Engineer: The target is a HIT domain-containing protein, with this sequence: MNCIFCKIISGELPSARVWEDDKHLAIFDIFPNTKGMTLLLTKQHFDSDVFKMPVEDIKNLSVAAKILSEFLKRGLGVERVAMVMEGTGVNHAHIKMYPMHKGEREMEETKEIAFFNEYPGYISTQIGPKADFEELKKLAEEIKNKN

The starting design is a 94-residue minibinder: RRSLRRSADSAISALRALAREGDPRAQRILRALRAGDSSQLSAEDKRFLRELFADFDELLELDGGYDMYYSPRYGVYIVFTPDGDVEFFPFQPR

Here is the predicted structure of the unmutated complex.
Amino acid sequence: MNCIFCKIISGELPSARVWEDDKHLAIFDIFPNTKGMTLLLTKQHFDSDVFKMPVEDIKNLSVAAKILSEFLKRGLGVERVAMVMEGTGVNHAHIKMYPMHKGEREMEETKEIAFFNEYPGYISTQIGPKADFEELKKLAEEIKNKN
Amino acid sequence: RRSLRRSADSAISALRALAREGDPRAQRILRALRAGDSSQLSAEDKRFLRELFADFDELLELDGGYDMYYSPRYGVYIVFTPDGDVEFFPFQPR
Repeated sequence: MNCIFCKIISGELPSARVWEDDKHLAIFDIFPNTKGMTLLLTKQHFDSDVFKMPVEDIKNLSVAAKILSEFLKRGLGVERVAMVMEGTGVNHAHIKMYPMHKGEREMEETKEIAFFNEYPGYISTQIGPKADFEELKKLAEEIKNKN
Repeated sequence: RRSLRRSADSAISALRALAREGDPRAQRILRALRAGDSSQLSAEDKRFLRELFADFDELLELDGGYDMYYSPRYGVYIVFTPDGDVEFFPFQPR
């Protein structure tokens, strides 16, 4: 398998290594969108859809993320780290860790909204339009009925 | 040669233009990019690709003499090794 993360884990390709335990490796993203953006990789190759991982392995990955977040908070001087398990890039299980750097700018109320009928190639936490509450209740029942 | 490369706005765009003009090296490289696999490329093809990217200054320099390019169009990382090899790492299995 020609996986770039496997090659990084083996040491065959260079990386900026941040943190490691016996089952996980954390490296800096080399295309970071914020300072210290970090990728927490499983050393074993799992599909990037982390919800397909065995329960024990996803538990271990989640615990490693918590430990890594404290390491990043102290090392970067940030109070929060966000994480995303999207997996549509490299097909190798990882968590993207985003240090949240506090600036002088206060968070402002925005009128920008986002709604996606189809996945646009990224996840956004931007607020969407208000929903019809009755339609939400119907959707919840539809989902329950299929399970 | 640099004036030719300035007519394209990226190495990938230049590669695609060359393939449309019938350049067999460019055609082989594009097929390899779509396959996410550089193993069938000759040393000549790999040198051509490295030289093309050098003309556009798009490579990210890594430690140990490695260079890398991210191609969202083809869903691959292109890695140029210090020994002159070129490897493709697809985002998803093909």

Where do they meet?

Analyst: Mostly along the target's loops. The binder's strands cover a largely nonpolar surface that includes target I4, L13, P14, I30 and F31, while its tail lies along the target loop from G87 to N91. All the structures and binding effects here are computed, not measured.

Engineer: The first trial is Y to F at position 70, in the binder's second strand, where the tyrosine rests on target F31. Is it predicted to help, hurt or be neutral?

Analyst: Neutral. Phenylalanine still meets F31, so the hydroxyl seems to add little. The starting design stays.

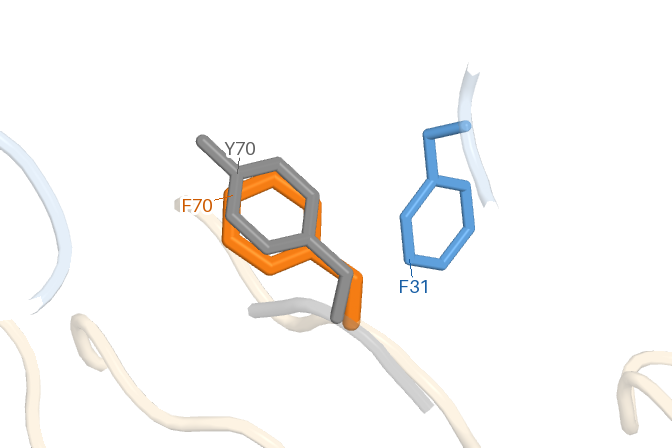
Y to F at position 70 beside target F31, with the old side chain gray, the new one orange and target residues blue. These views use one predicted model apiece and draw its polar contacts as dashes; only those that persist from model to model count as bonds in the text.

Engineer: Next is F to W at position 91. This tail residue touches target G89 and shares a backbone hydrogen bond with target N91. Any predicted benefit?

Analyst: None, it's a liability. The variant has no reliable placement on the target. Tryptophan may be too bulky beside this loop.

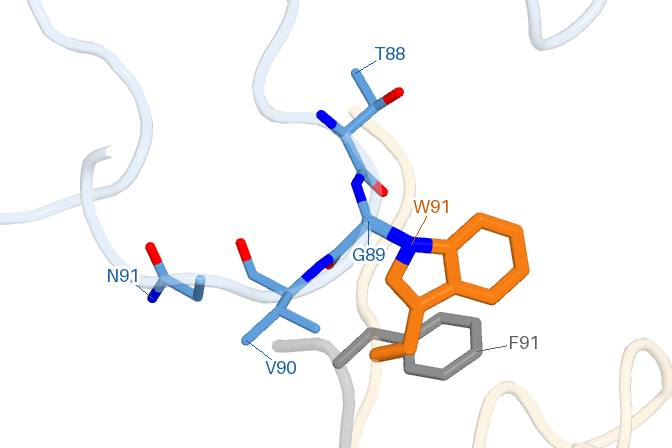
F to W at position 91, with target T88, G89, V90 and N91.

Engineer: Take Q to N at position 92, where the glutamine leans on target N91. Is the prediction better, worse or a tie?

Analyst: A tie. Asparagine hydrogen-bonds to target S48 and the G87 backbone, pairs backbones with G89, and touches T88 and N91. Those extra bonds bring no clear gain, perhaps because they only replace bonds to water. The edit isn't kept.

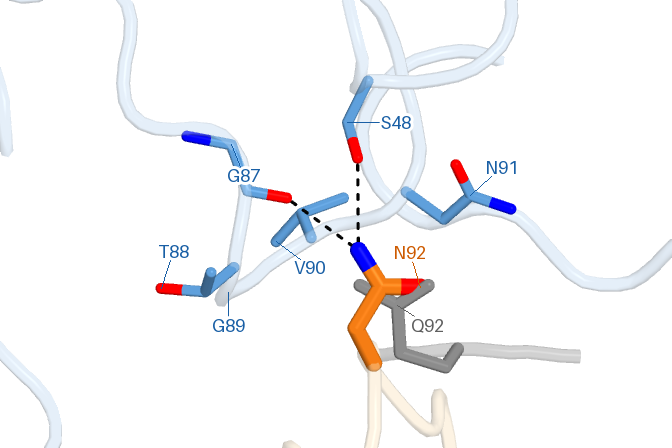
Q to N at position 92, with target S48 and G87 through N91.

Engineer: In the fourth strand, binder F89 nestles against target N2, C3, I4, K7 and L13. How does predicted affinity change with F to D at position 89?

Analyst: It falls, and the binding position becomes uncertain. Aspartate might seem a partner for K7, but it probably leaves I4 and L13 uncovered and puts a charge against them.

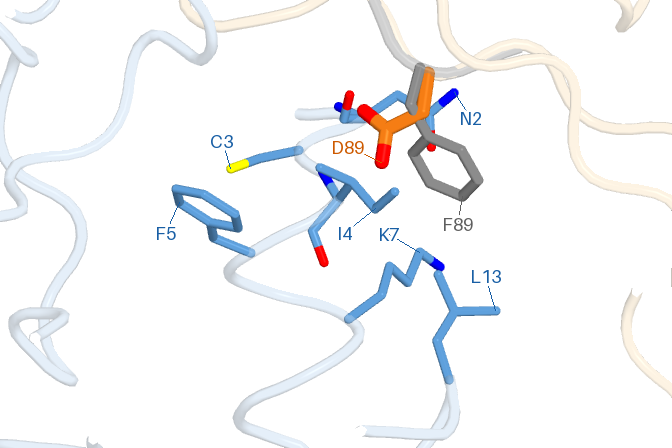
F to D at position 89, laid onto the earlier design's pose, with target N2, C3, I4, F5, K7 and L13.

Engineer: Now F to H at position 89, in that same patch, with P to G at position 90, which only grazes target N2. True or false: predicted binding changes very little.

Analyst: False, it deteriorates, and no dependable pose emerges. Histidine is smaller and more polar than phenylalanine, and glycine may loosen the strand. Either could be responsible.

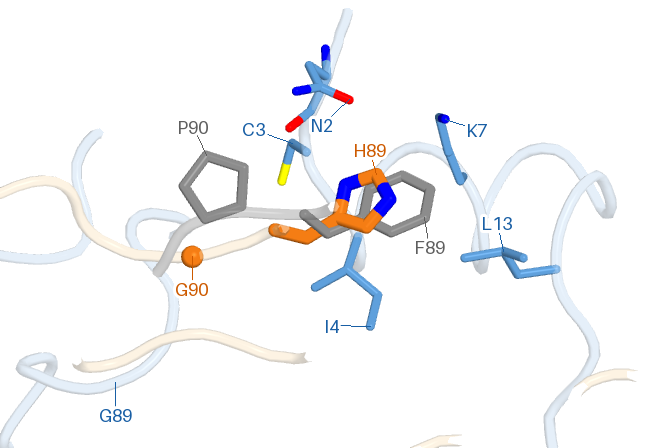
F to H at position 89 and P to G at position 90, with target N2, C3, I4, K7, L13 and G89.

Engineer: This trial pairs R to S at position 6, a loop residue with no lasting target contact, with M to L at position 68, which sits on target I30 from the second strand. Does it strengthen or weaken the modelled complex?

Analyst: It strengthens it, and both edits enter the best design so far. L68 reaches target F31 as well as I30, while S6 makes no lasting contact. Branched leucine may fit that nonpolar pair more snugly, though the trial doesn't separate the two edits.

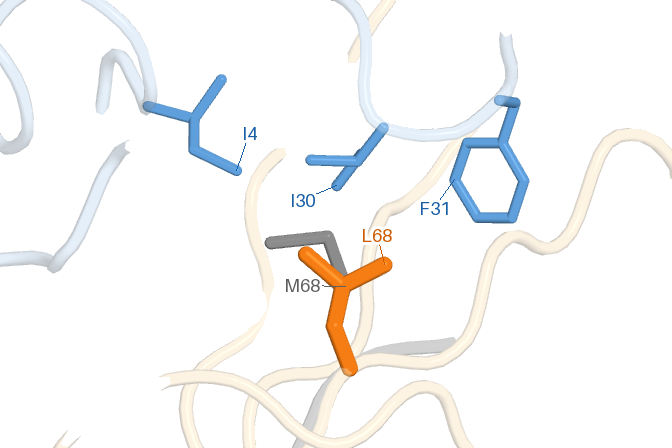
M to L at position 68, with target I4, I30 and F31.

Engineer: On that design, how does the prediction rate F to I at position 89, the ring lying against target N2, C3, I4, K7 and L13?

Analyst: It hurts badly, leaving no trustworthy pose. Isoleucine is nonpolar, so that property alone seems insufficient. The patch probably needs phenylalanine's reach and flat face.

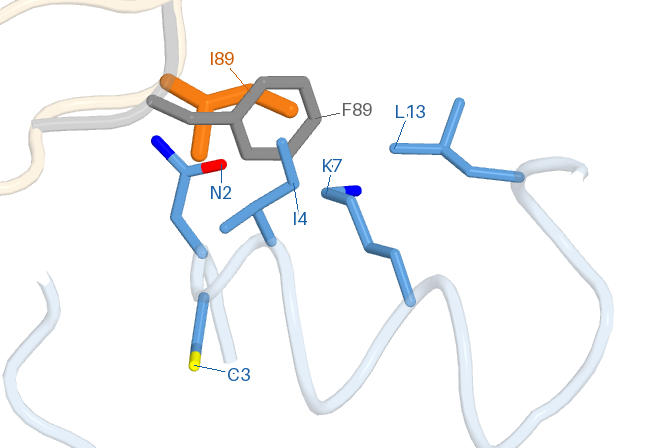
F to I at position 89, with target N2, C3, I4, K7 and L13.

Engineer: Binder Y77, in the third strand, contacts target I4 and V90. Is any benefit expected from Y to F at position 77?

Analyst: Yes, a predicted benefit, making this the best design so far. F77 keeps I4 but leaves V90. Elsewhere, binder E87 gains a salt bridge to target K7, and binder F91 a backbone hydrogen bond to target V90. Removing a hydroxyl from nonpolar surroundings may let the interface settle differently.

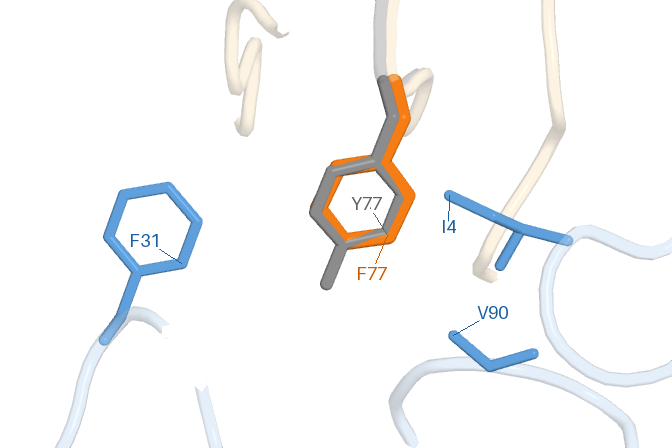
Y to F at position 77, with target I4, F31 and V90.

Engineer: What about E to R at position 58, a loop residue that makes no consistent target contact? Better, worse or a tie in the prediction?

Analyst: Far worse, with no convincing placement. The contacts don't explain it. Reversing the charge might disturb the binder's own fold or its longer-range attraction to the target.

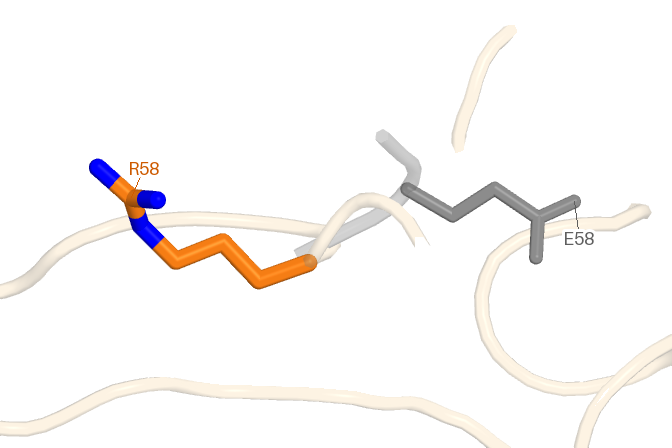
E to R at position 58, with no target residue near enough to draw.

Engineer: Binder L60, in the first strand, now rests on target I30. What does L to R at position 60 do to predicted affinity?

Analyst: It drops sharply. Arginine hydrogen-bonds to the backbone of target I30 and touches F31, while binder F91 loses its backbone bond to target V90. The new bond probably can't repay the cost of putting a charge on a nonpolar patch.

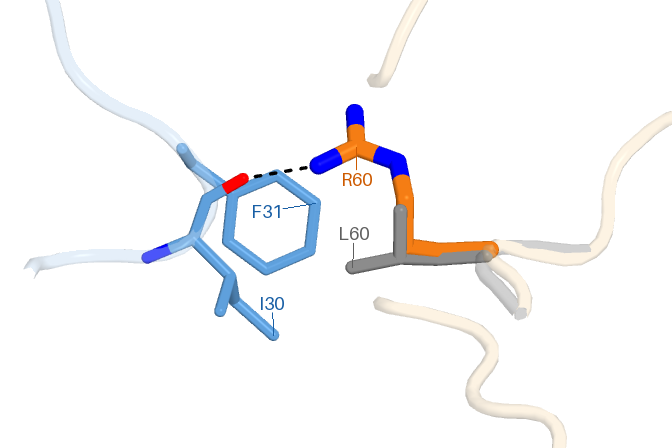
L to R at position 60, with target I30 and F31.

Engineer: Next come Y to N at position 66 and Q to S at position 92. Y66, in the second strand, hydrogen-bonds to the backbone of target E12 and covers L13 and P14. Q92 currently pairs backbones with target G89. Is it true that predicted binding hardly changes?

Analyst: No, it deteriorates greatly, and the pose is unresolved. Asparagine probably can't supply tyrosine's combination of broad packing and a far-reaching hydroxyl, but the serine may share the blame.

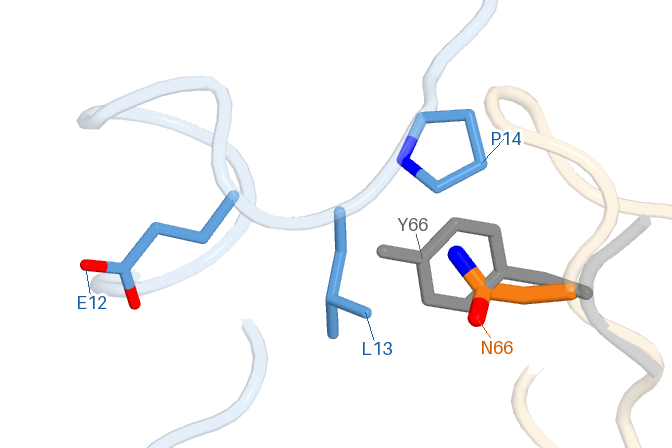
Y to N at position 66, laid onto the earlier design's pose, with target E12, L13 and P14.

Engineer: Q to N at position 92 returns, this time on the best design so far, where Q92 has that backbone bond to target G89. Does the modelled complex get stronger or weaker?

Analyst: Neither. N92 keeps the bond, which needs no particular side chain, though binder F91 loses its own to target V90. The two amides look interchangeable so far, and glutamine stays.

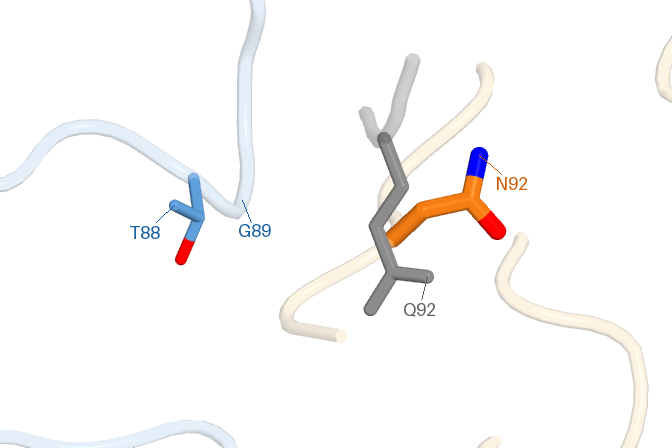
Q to N at position 92, with target T88 and G89.

Engineer: F to W at position 91 also returns. The phenylalanine now lies against target G89 and V90, with a backbone hydrogen bond to V90. Is it predicted to help, hurt or be neutral?

Analyst: It hurts. Tryptophan touches both residues but loses the hydrogen bond. The larger ring may push the tail out of line.

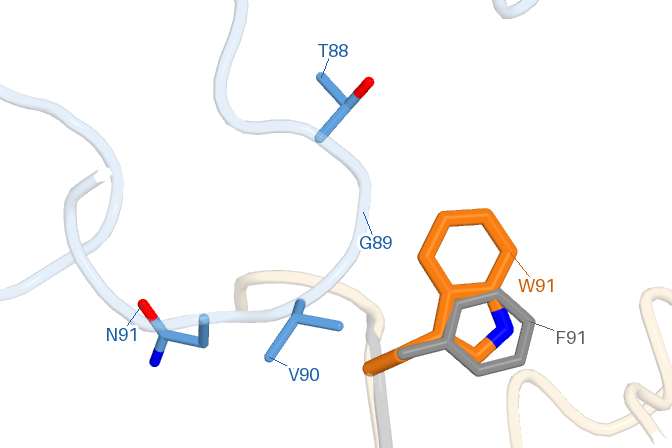
F to W at position 91, beside target T88 through N91.

Engineer: Binder L62, in the first strand, sits against target P14. Any predicted gain from L to Y at position 62?

Analyst: None, it's a major liability, and the binder has no well-defined position. Aromatic rings often stack well on proline, but this spot may only have room for something leucine's size.

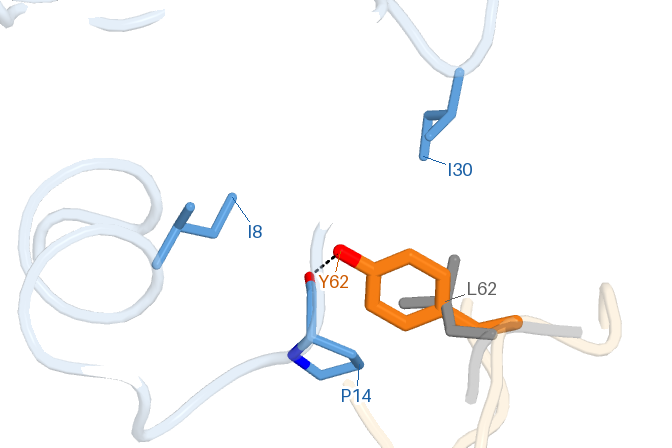
L to Y at position 62, with target I8, P14 and I30.

Engineer: Consider F to M at position 91, replacing the ring that meets target G89 and V90. Would you tag the prediction better, worse or a tie?

Analyst: Better, and it becomes the best design so far. M91 still touches both, though without the backbone bond to V90. Its neighbour Q92 gains hydrogen bonds to target S48 and the backbones of G87 and G89. A slim, flexible side chain may let the tail seat more closely, which also fits tryptophan's results.

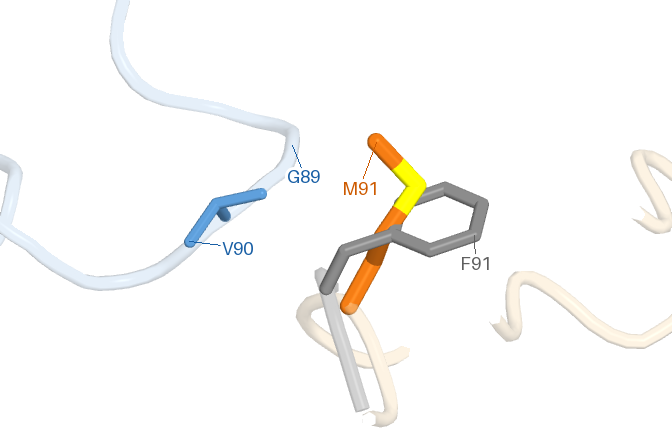
F to M at position 91, with target G89 and V90.

Engineer: Now T to R at position 81, a third-strand residue with no regular target contact, plus Q to P at position 92, which has those hydrogen bonds and touches target N91. How does predicted affinity respond?

Analyst: It falls steeply. R81 forms a salt bridge with target E12 but also approaches the positively charged K7. P92 touches target G89, V90 and N91 without any of glutamine's hydrogen bonds, as proline has neither a polar side chain nor a backbone NH. Both repulsion and lost bonds could contribute.

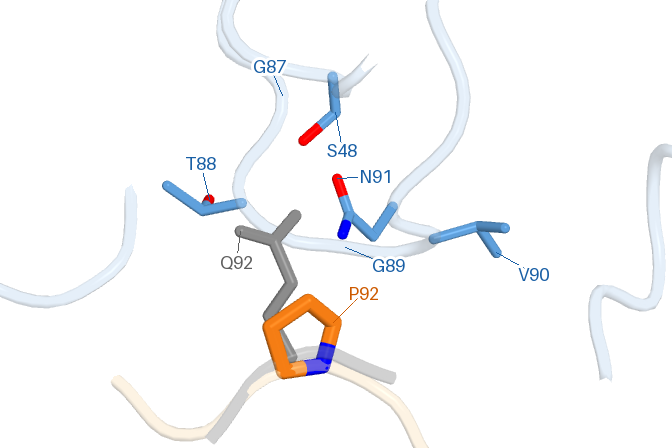
Q to P at position 92, with target S48 and G87 through N91.

Engineer: Take R to S at position 5, a loop residue without stable target contact, with Y to L at position 70, the ring on target F31. True or false: predicted binding stays about the same.

Analyst: False, it worsens. S5 has no stable contact either, and L70 still meets F31. Binder F77 gains target V90, and M91 and Q92 gain hydrogen bonds to the backbones of target N91 and T88, respectively. But binder F89 loses target C3, and Q92 loses its bonds to S48 and G87. Since phenylalanine is tolerated at position 70, a ring may matter there, though the serine's effect isn't isolated.

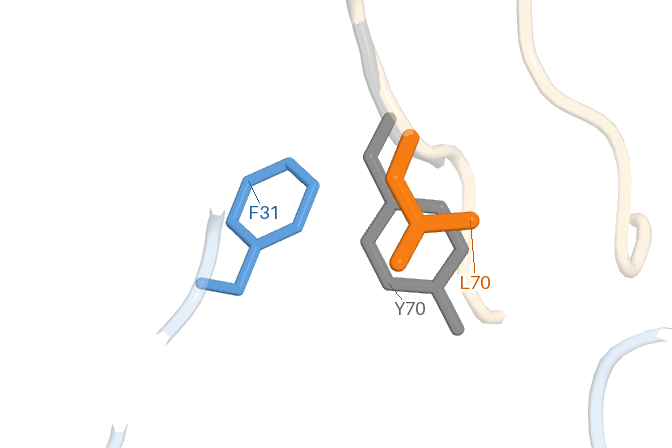
Y to L at position 70, with target F31.

Engineer: Here P to R at position 72, a loop residue with no persistent target contact, joins Q to P at position 92, the glutamine bonded to target S48, G87 and G89. Do they strengthen or weaken the modelled complex?

Analyst: They weaken it greatly, and no credible pose remains. Both variants with P92 fare badly, which casts suspicion on it, but each carries another edit. Losing P72 could also unsettle the binder's loop.

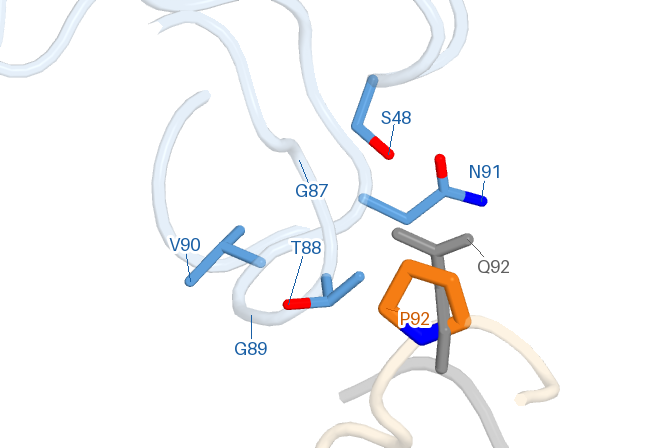
Q to P at position 92, near target S48 and the loop from G87 to N91.

Engineer: Which design is best overall?

Analyst: The one carrying S6, L68, F77 and M91. It is predicted to bind far better than the start, with a confidently modelled interface. Its sequence is: RRSLRSSADSAISALRALAREGDPRAQRILRALRAGDSSQLSAEDKRFLRELFADFDELLELDGGYDLYYSPRYGVFIVFTPDGDVEFFPMQPR

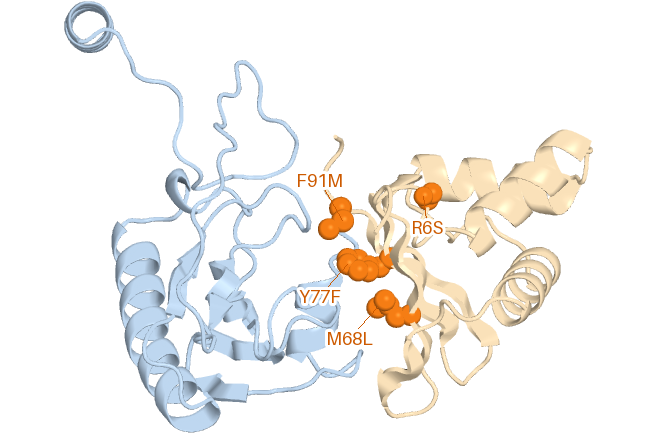
The whole final complex, with the target pale blue, the binder pale orange and side chains that differ from the start as orange spheres.

Engineer: So what does this target want from a binder?

Analyst: The predictions favor well-fitted nonpolar side chains on the strands. Phenylalanines at binder 77 and 89 meet target I4, with F89 also reaching L13 and the F88 backbone bonding to target N2. Leucines at 60 and 68 and a tyrosine or phenylalanine at 70 cover target I30 and F31. L62 and Y66 meet target P14, and Y66 also bonds to the E12 backbone. In the tail, they favor flexible methionine at 91 and an amide side chain at 92, free to hydrogen-bond with the target loop.

They disfavor smaller or polar replacements at binder 89, arginine at 58 or 60, tyrosine at 62 and tryptophan at 91. Asparagine at 66 and proline at 92 are suspect too, though both appear only alongside other edits.